Client: The target is a LysR family transcriptional regulator from Vibrio anguillarum.

Target sequence: MNLRSIDLNLLTILEKLLIHKHISQAAQVLNMSQPAVSRALMRLREQFGDPLLVKVKNEYRLTVKGERLYSELEISLNTIRHMLVDDEFDPQQYSGVFTIGAWDFEMMM

Starting minibinder: PPKLPIKDYVDDGIDMLLEKLGVTDKEKAKEITMLFLLYLEDDFDPEKEVTEEEFEKIVEKMVEMFKND

A model of the two together, with the target as the first chain:
């Protein structure tokens, strides 16, 4: 799968599904209907070839691929969100350690 | 009235949902079936025992979600 084959809107829906582990809760946060989020999950499952989120003994869990996608997706979407914000910089917020994009920097240290 | 696990009503629930939404197209019926299964999985325990009347209320709630979608 390449970058042109995936819908960025689906990725934002995926993020909320992986955080909340419930279609109804993801729908509420996204201000979307439950059927719309369910359709998005069905499309995401097709595109990744994986359930991503499953219910085992009445408890929601991420699949192995779901866990991996969650850990990478939060960083990637936050980077994209920052690309869409004005060039405003608050040096008081960034004194010491950069927090935006710093996740990889801290792991390298 | 007898109580059965939600999972035992699924086929009847699909038929009821498709009838109430007036779905006749086979591809649309497949989509609605998949959405129904996701709804049941998300909000309910498949082993929870309910009467037929209680299960009908679960289906009606989904019908309302589609009408407001």
């Amino acid at each position: 799968m390449n970058l042109r084959s995936i819908d960025l809107n689906l990725l934002t829906i995926l993020e909320k599904l992986l955080i909340h582990k419930h279609i109804s809760q993801a729908a509420q946060v996204l201000n979307m209907s439950q059927p719309a989020v369910s359709r998005a999950l069905m499309r995401l499952r097709e595109q990744f070839g994986d359930p991503l989120l499953v219910k085992v003994k009445n408890e929601y869990r991420l699949t192995v691929k779901g866990e991996r996608l969650y850990s990478e997706l939060e960083i990637s979407l936050n980077t994209i969100r920052h690309m869409l914000v004005d060039d405003e910089f608050d040096p008081q917020q960034y004194s010491g350690v950069f927090t935006i994009g710093a996740w990889d920097f801290e792991m390298m240290m | 009235p007898p109580k059965l696990p939600i999972k035992d009503y699924v086929d009847d629930g699909i038929d009821m949902l498709l009838e109430k939404l007036g779905v006749t197209d086979k591809e649309k019926a497949k989509e609605i079936t998949m959405l129904f299964l996701l709804y049941l999985e998300d909000d309910f325990d498949p082993e929870k025992e309910v009467t037929e009347e209680e299960f009908e209320k679960i289906v009606e709630k989904m019908v309302e979600m589609f009408k407001n979608d």

Consultant: Every structure and binding outcome here comes from prediction, and none from measurement.

Client: What does a mutant with V10I and K48E do?

Consultant: The predicted effect is neutral. Binder position 10 lies in the first helix and position 48 in a loop, and neither keeps a steady contact with the target before or after. The starting design remains the reference, the best so far.

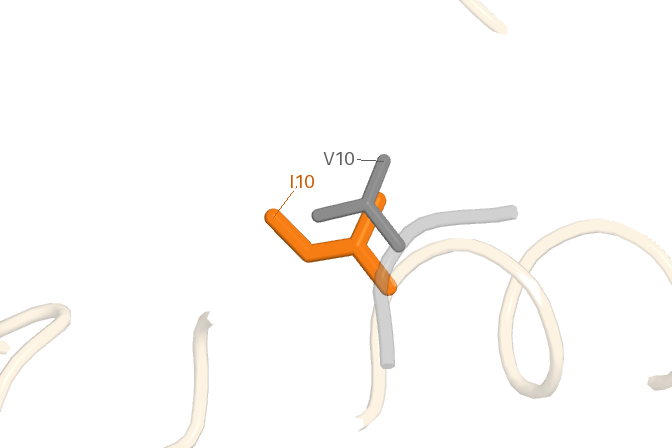
V10I, with no target residue near enough to draw; close-ups show old side chains in gray, new ones in orange and target residues in blue. Here and below, any dashes link polar atoms that lie close in one sampled model; only those that persist from model to model count as bonds in the text.

Client: How about T33S with D43E, both in the second helix?

Consultant: This time the predicted effect is positive. Binder position 33 has no steady target contact either way, and Glu43, though longer than aspartate, still only grazes the target's Ser24 and Gln34. The contacts don't explain the gain. Both changes carry forward into the new reference.

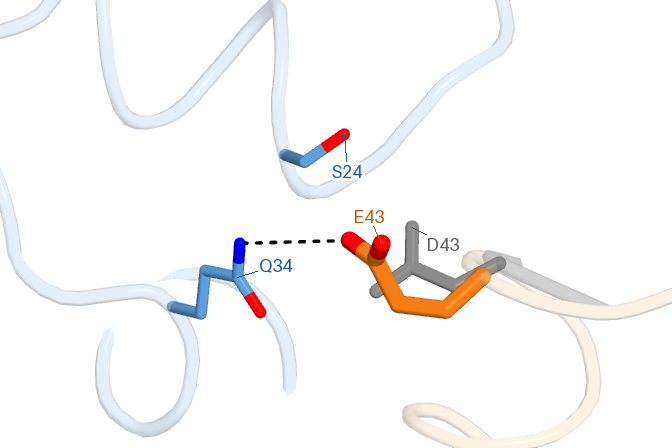
D43E beside target Ser24 and Gln34.

Client: And M34Q with F66L?

Consultant: The predicted effect is strongly positive. In the binder's third helix, Phe66 only skims the target's Pro35 and Arg39, whereas Leu66 settles against Pro35. A smaller, flexible hydrophobic side chain may fit that proline ring better. The binder's Gln34 rests against target Met42 as the methionine does, so the difference shows at 66, but the credit belongs to the pair. This mutant becomes the reference.

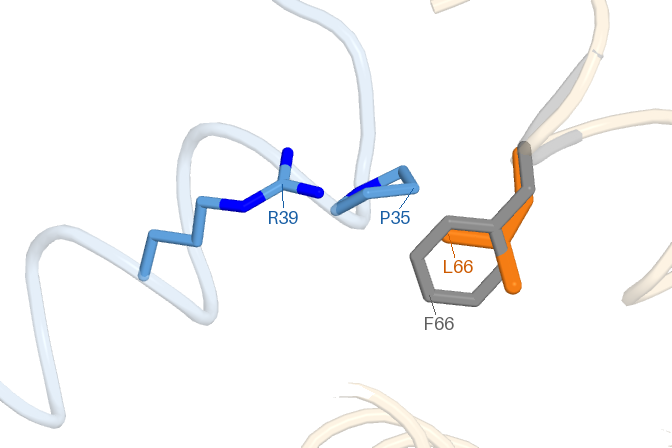
F66L beside target Pro35 and Arg39.

Client: What happens with L35A and L66I?

Consultant: The predicted effect is strongly negative, and the binder has no reliable placement on the target. In the reference, Leu35 in the binder's second helix lies against target Ser38, Arg39 and Met42. Alanine probably cannot fill that space, while isoleucine at 66 branches closer to the backbone and may meet target Pro35 less well.

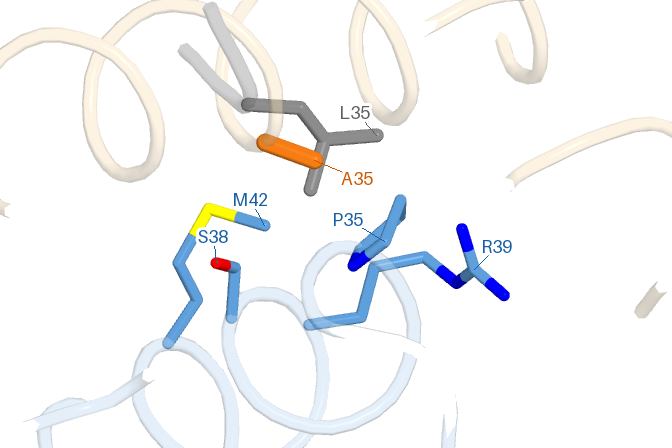
L35A with target Pro35, Ser38, Arg39 and Met42.

Client: Suppose those positions take L35D and L66Q.

Consultant: Again a large negative predicted effect, with no trustworthy pose. Both leucines give way to polar side chains. Aspartate might seem a partner for target Arg39, but it would also have to sit by Met42, where burying a charge is costly. I infer that at least one of these sites needs a leucine's hydrophobic shape.

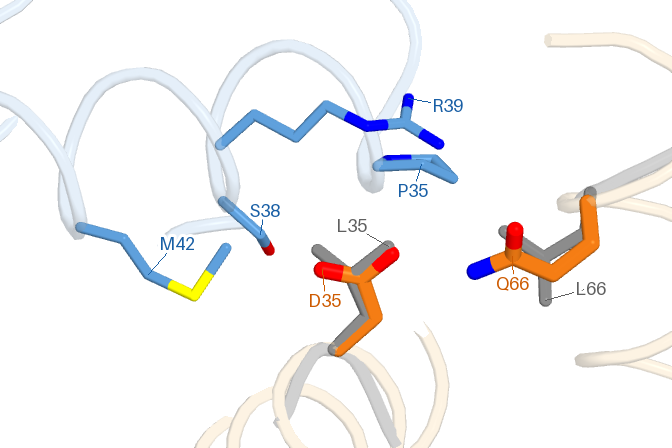
L35D and L66Q laid onto the reference pose, with target Pro35, Ser38, Arg39 and Met42.

Client: What about D42S and D69L?

Consultant: Their predicted effect is strongly negative, leaving the binding position uncertain. The binder's Asp42 nestles against target His22 and Ile23, and hydrogen-bonds to the Ile23 and Ser24 backbone and the Ser24 side chain. Its terminal Asp69 hydrogen-bonds to target Ser33, touches Pro35 and forms a salt bridge with Arg39. Serine is shorter and uncharged, and leucine's side chain cannot hydrogen-bond, so both networks probably suffer.

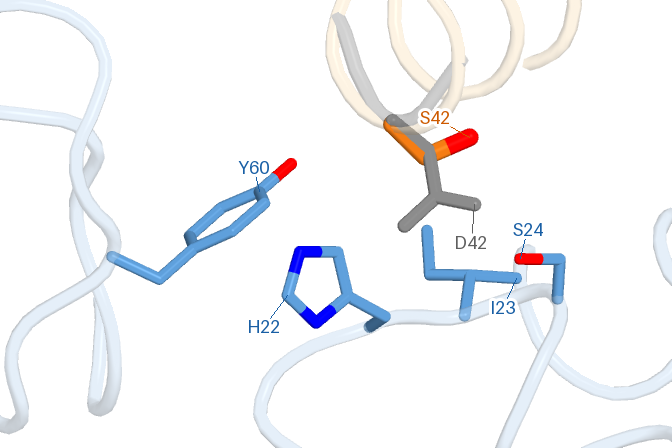
D42S laid onto the reference pose, with target His22, Ile23, Ser24 and Tyr60.

Client: How do Q34S and D69N fare?

Consultant: The predicted effect is negative. The binder's short Ser34 hardly reaches target Met42. Asn69 has nearly the shape of aspartate without the charge, and merely brushes target Ser33 and Arg39, with the hydrogen bond and salt bridge gone. Lost reach, lost charge or both could be responsible.

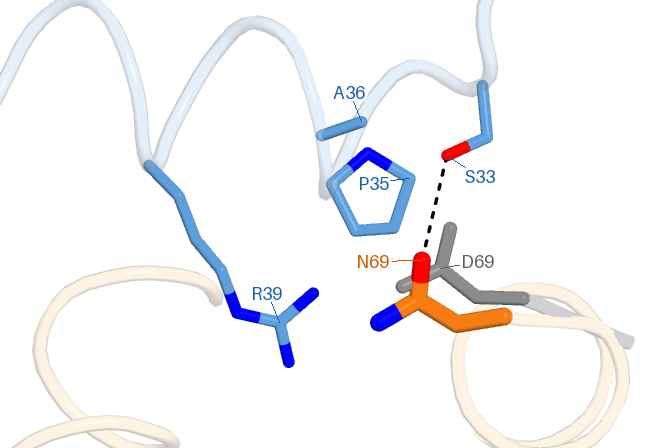
D69N near target Ser33, Pro35, Ala36 and Arg39.

Client: And E43Q with F44D?

Consultant: That pair has a negative predicted effect. In the current reference, the binder's Glu43 hydrogen-bonds to target Gln34, but Gln43 makes no steady contact. In the following loop, Phe44 bonds through its backbone to target Lys55, which Asp44 only grazes despite its opposite charge. The binder's Glu41 gains packing against target Tyr60, apparently too little to compensate.

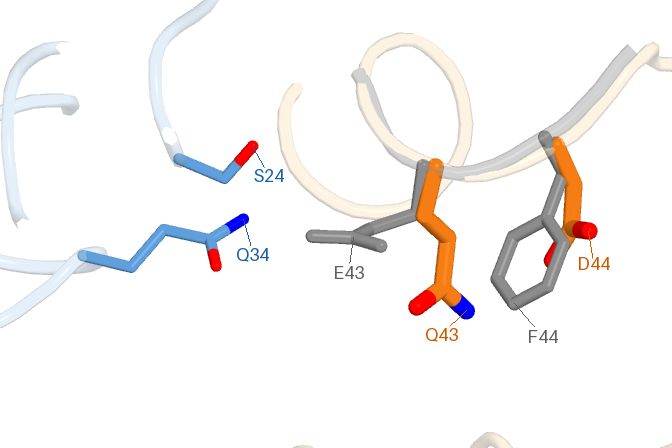
F44D and E43Q, with target Ser24 and Gln34.

Client: What comes of D42W and D69R?

Consultant: The predicted effect is heavily negative, and no dependable complex emerges. Tryptophan is bulky and cannot accept hydrogen bonds from the backbone of target Ile23 and Ser24 as aspartate does. Arginine at 69 would bring a positive charge toward target Arg39. Either could plausibly disrupt the fit.

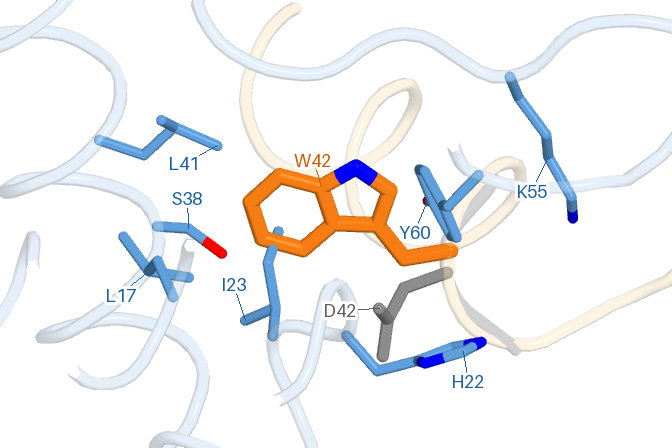
D42W laid onto the reference pose, with target residues including His22, Ile23, Lys55 and Tyr60.

Client: And if D69R comes with E43Y?

Consultant: The predicted effect is still strongly negative. The binder's Tyr43 leans on target Ser24 and Gln34 in place of the hydrogen bond, and its Glu41 picks up packing with target Tyr60. Arg69, however, makes only glancing contact with target Ser33 and Arg39. Replacing a salt bridge with like charges is a likely cost, though tyrosine may contribute.

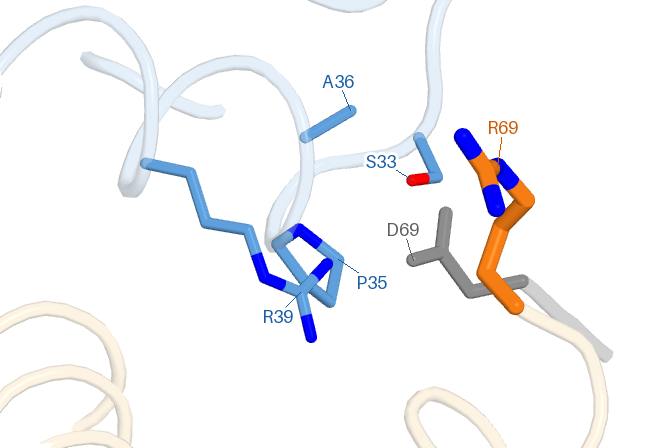
D69R near target Ser33, Pro35, Ala36 and Arg39.

Client: What about E43L and D69E?

Consultant: Here the predicted effect is neutral, so the reference stays. Glu69 preserves aspartate's contacts with target Ser33, Pro35 and Arg39, and adds a hydrogen bond to the Ala36 backbone. Leu43 loses the bond to target Gln34. Either that bond is dispensable or the changes offset each other. Alongside the earlier mutants, this suggests that charge matters more than length at 69.

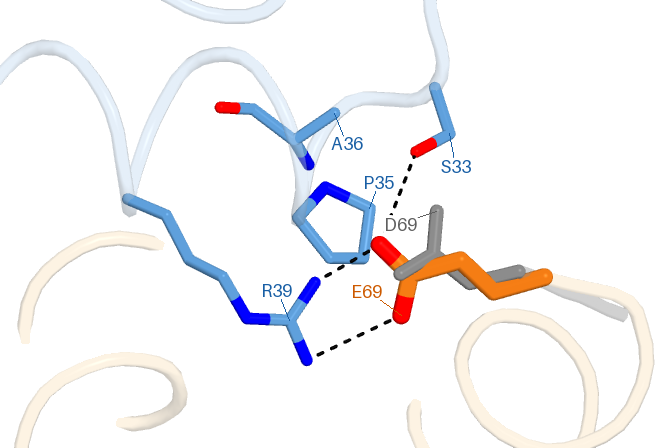
D69E with target Ser33, Pro35, Ala36 and Arg39.

Client: How does the binder take D45P and M65I?

Consultant: The predicted effect is negative, and large. Asp45 in the binder's loop lies against target Asn58; Pro45 scarcely touches it, and the neighboring Pro46 takes over. In the third helix, Met65 contacts target Gln34, whereas Ile65 contacts Pro35. The binder's Glu43 also loses its bond to target Gln34. A stiffer loop and a branched helix residue may both disturb the fit.

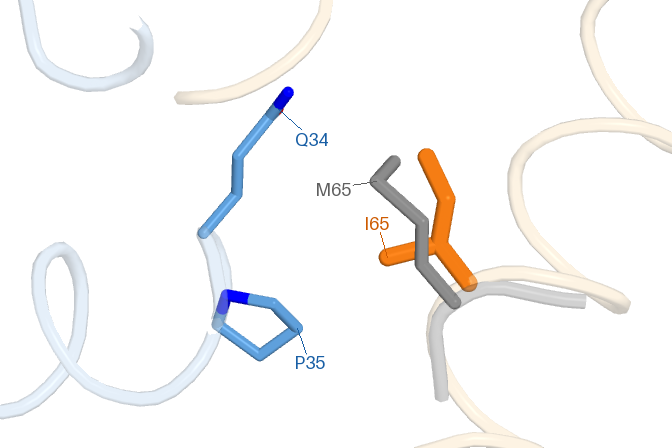
M65I beside target Gln34 and Pro35.

Client: And E43S with D45Y?

Consultant: The predicted effect comes out negative. Tyr45 keeps the contact with target Asn58, but Ser43 is apparently too short to reach target Gln34. The binder's Asp42 also loses its packing with target His22, so the cost may extend beyond the changed residues.

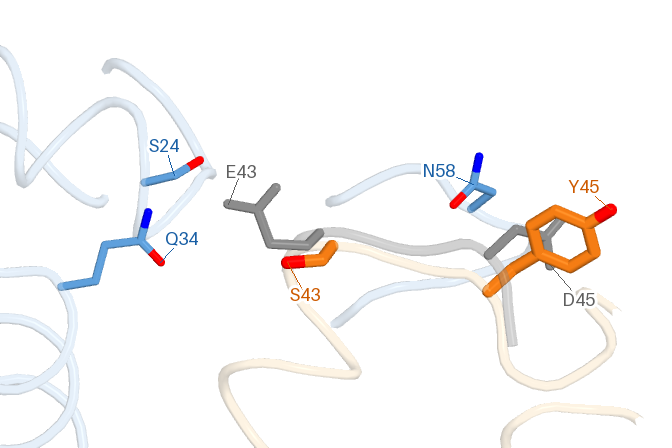
D45Y and E43S, with target Ser24, Gln34 and Asn58.

Client: What do Y39M and F44R do?

Consultant: They have a negative predicted effect. The binder's Tyr39 only skims target Gln34, while Met39 rests against target Pro35, and Arg44 retains the backbone bond to target Lys55. The contacts don't account for the decline. Possibly the aromatic rings support the binder's own fold.

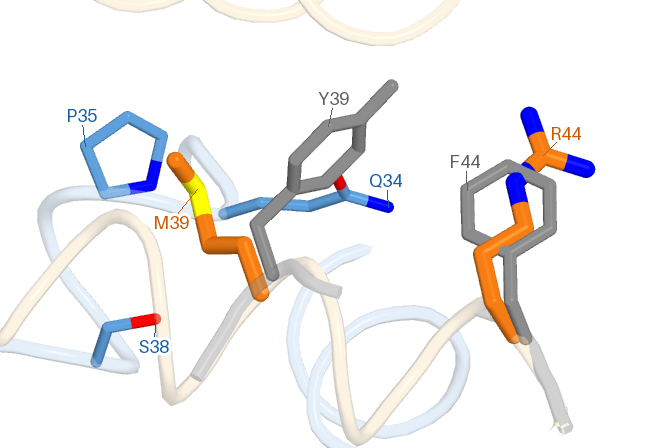
F44R and Y39M, with target Gln34, Pro35 and Ser38.

Client: What about E31L and L35V in the second helix?

Consultant: A strongly negative effect is predicted. The binder's Glu31 forms a salt bridge with target Arg39, which Leu31 can only lie against. The shorter Val35 contacts target Pro35 and Ser38 but no longer Arg39 or Met42. Elsewhere, binder Glu43 gains a bond to target Ser24, and binder Asp69 loses its packing with Pro35. A weakened hold around Arg39 is a plausible cause.

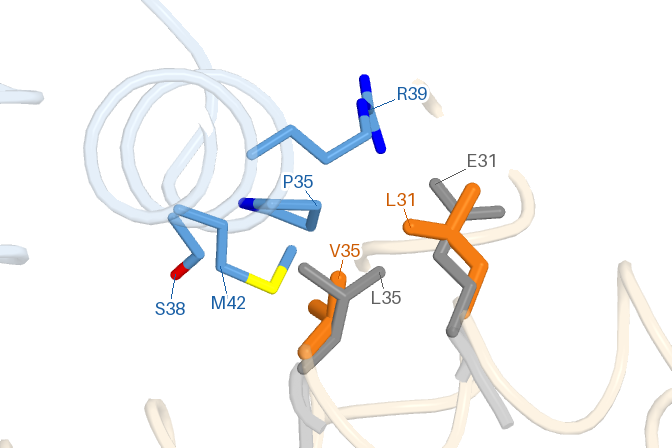
L35V and E31L, with target Pro35, Ser38, Arg39 and Met42.

Client: And L38H with D42S?

Consultant: The predicted effect is sharply negative, with no credible placement for the binder. Its Leu38 normally sits among target Ile23, Ser38 and Met42, a largely hydrophobic patch that probably suits polar histidine poorly. One helical turn away, serine again replaces the hydrogen-bonding Asp42. Their separate costs are unknown.

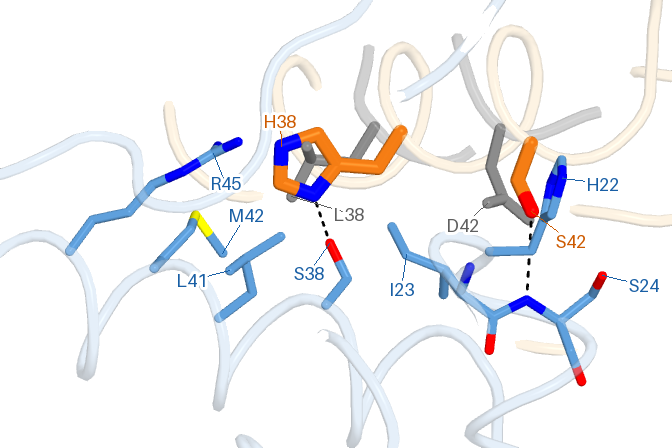
L38H and D42S, with target residues including Ile23, Ser24, Ser38 and Met42.

Client: How about E41D and F44L?

Consultant: The predicted effect is strongly negative. Yet the binder's Asp41 keeps glutamate's backbone bonds to target Lys55 and Tyr60 and its packing with Lys55, even adding a bond to Tyr60. Leu44 keeps its backbone bond to Lys55, and Glu43 gains a bond to target Ser24. The contacts leave this unexplained, although aspartate is generally a poorer helix former.

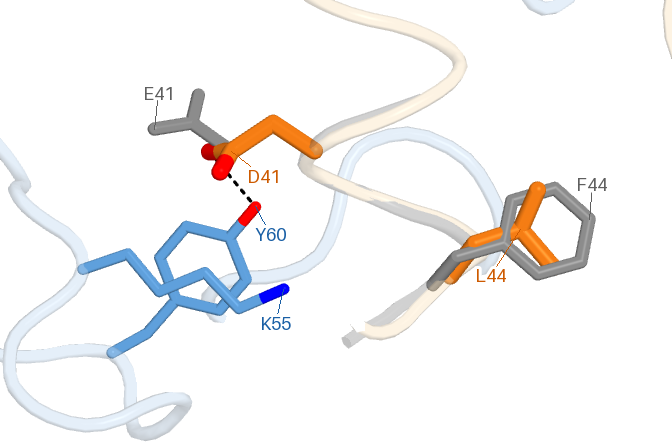
E41D and F44L, with target Lys55 and Tyr60.

Client: Which design is best overall?

Consultant: The one carrying T33S, M34Q, D43E and F66L. It is predicted to be far better than the start, and its modelled interface is confident.

Final sequence: PPKLPIKDYVDDGIDMLLEKLGVTDKEKAKEISQLFLLYLEDEFDPEKEVTEEEFEKIVEKMVEMLKND

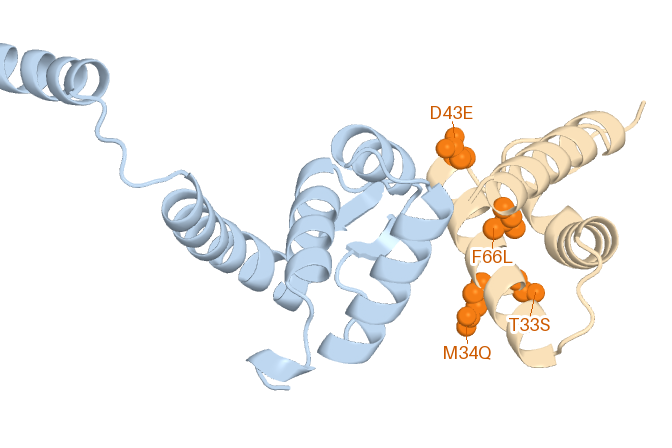
The final complex, with the target pale blue, the binder pale orange and side chains that differ from the start as orange spheres.

Client: So what does this target want from a binder?

Consultant: Changes come in pairs, so each position's preference is an inference. The predictions favor leucines at binder positions 35 and 38 against the patch around target Ser38 and Met42, with glutamine at 34 alongside, and Leu66 against target Pro35. They favor acidic side chains around target Arg39: glutamate at 31, and aspartate or glutamate at 69. Binder Asp42 supplies a compact hydrogen-bond acceptor for target Ile23 and Ser24.

At the edges, they favor keeping binder Glu41 and Phe44, whose backbones meet target Lys55, Asp45 by target Asn58, and Met65 and Glu43 by target Gln34, though leucine at 43 is tolerated alongside Glu69.

The predictions argue against shrinking the leucines or making them polar, replacing Asp42, and neutralizing or reversing the charges facing target Arg39. They also caution against replacing the binder's Phe44, since every mutant that does so fares worse, even when the backbone bond survives.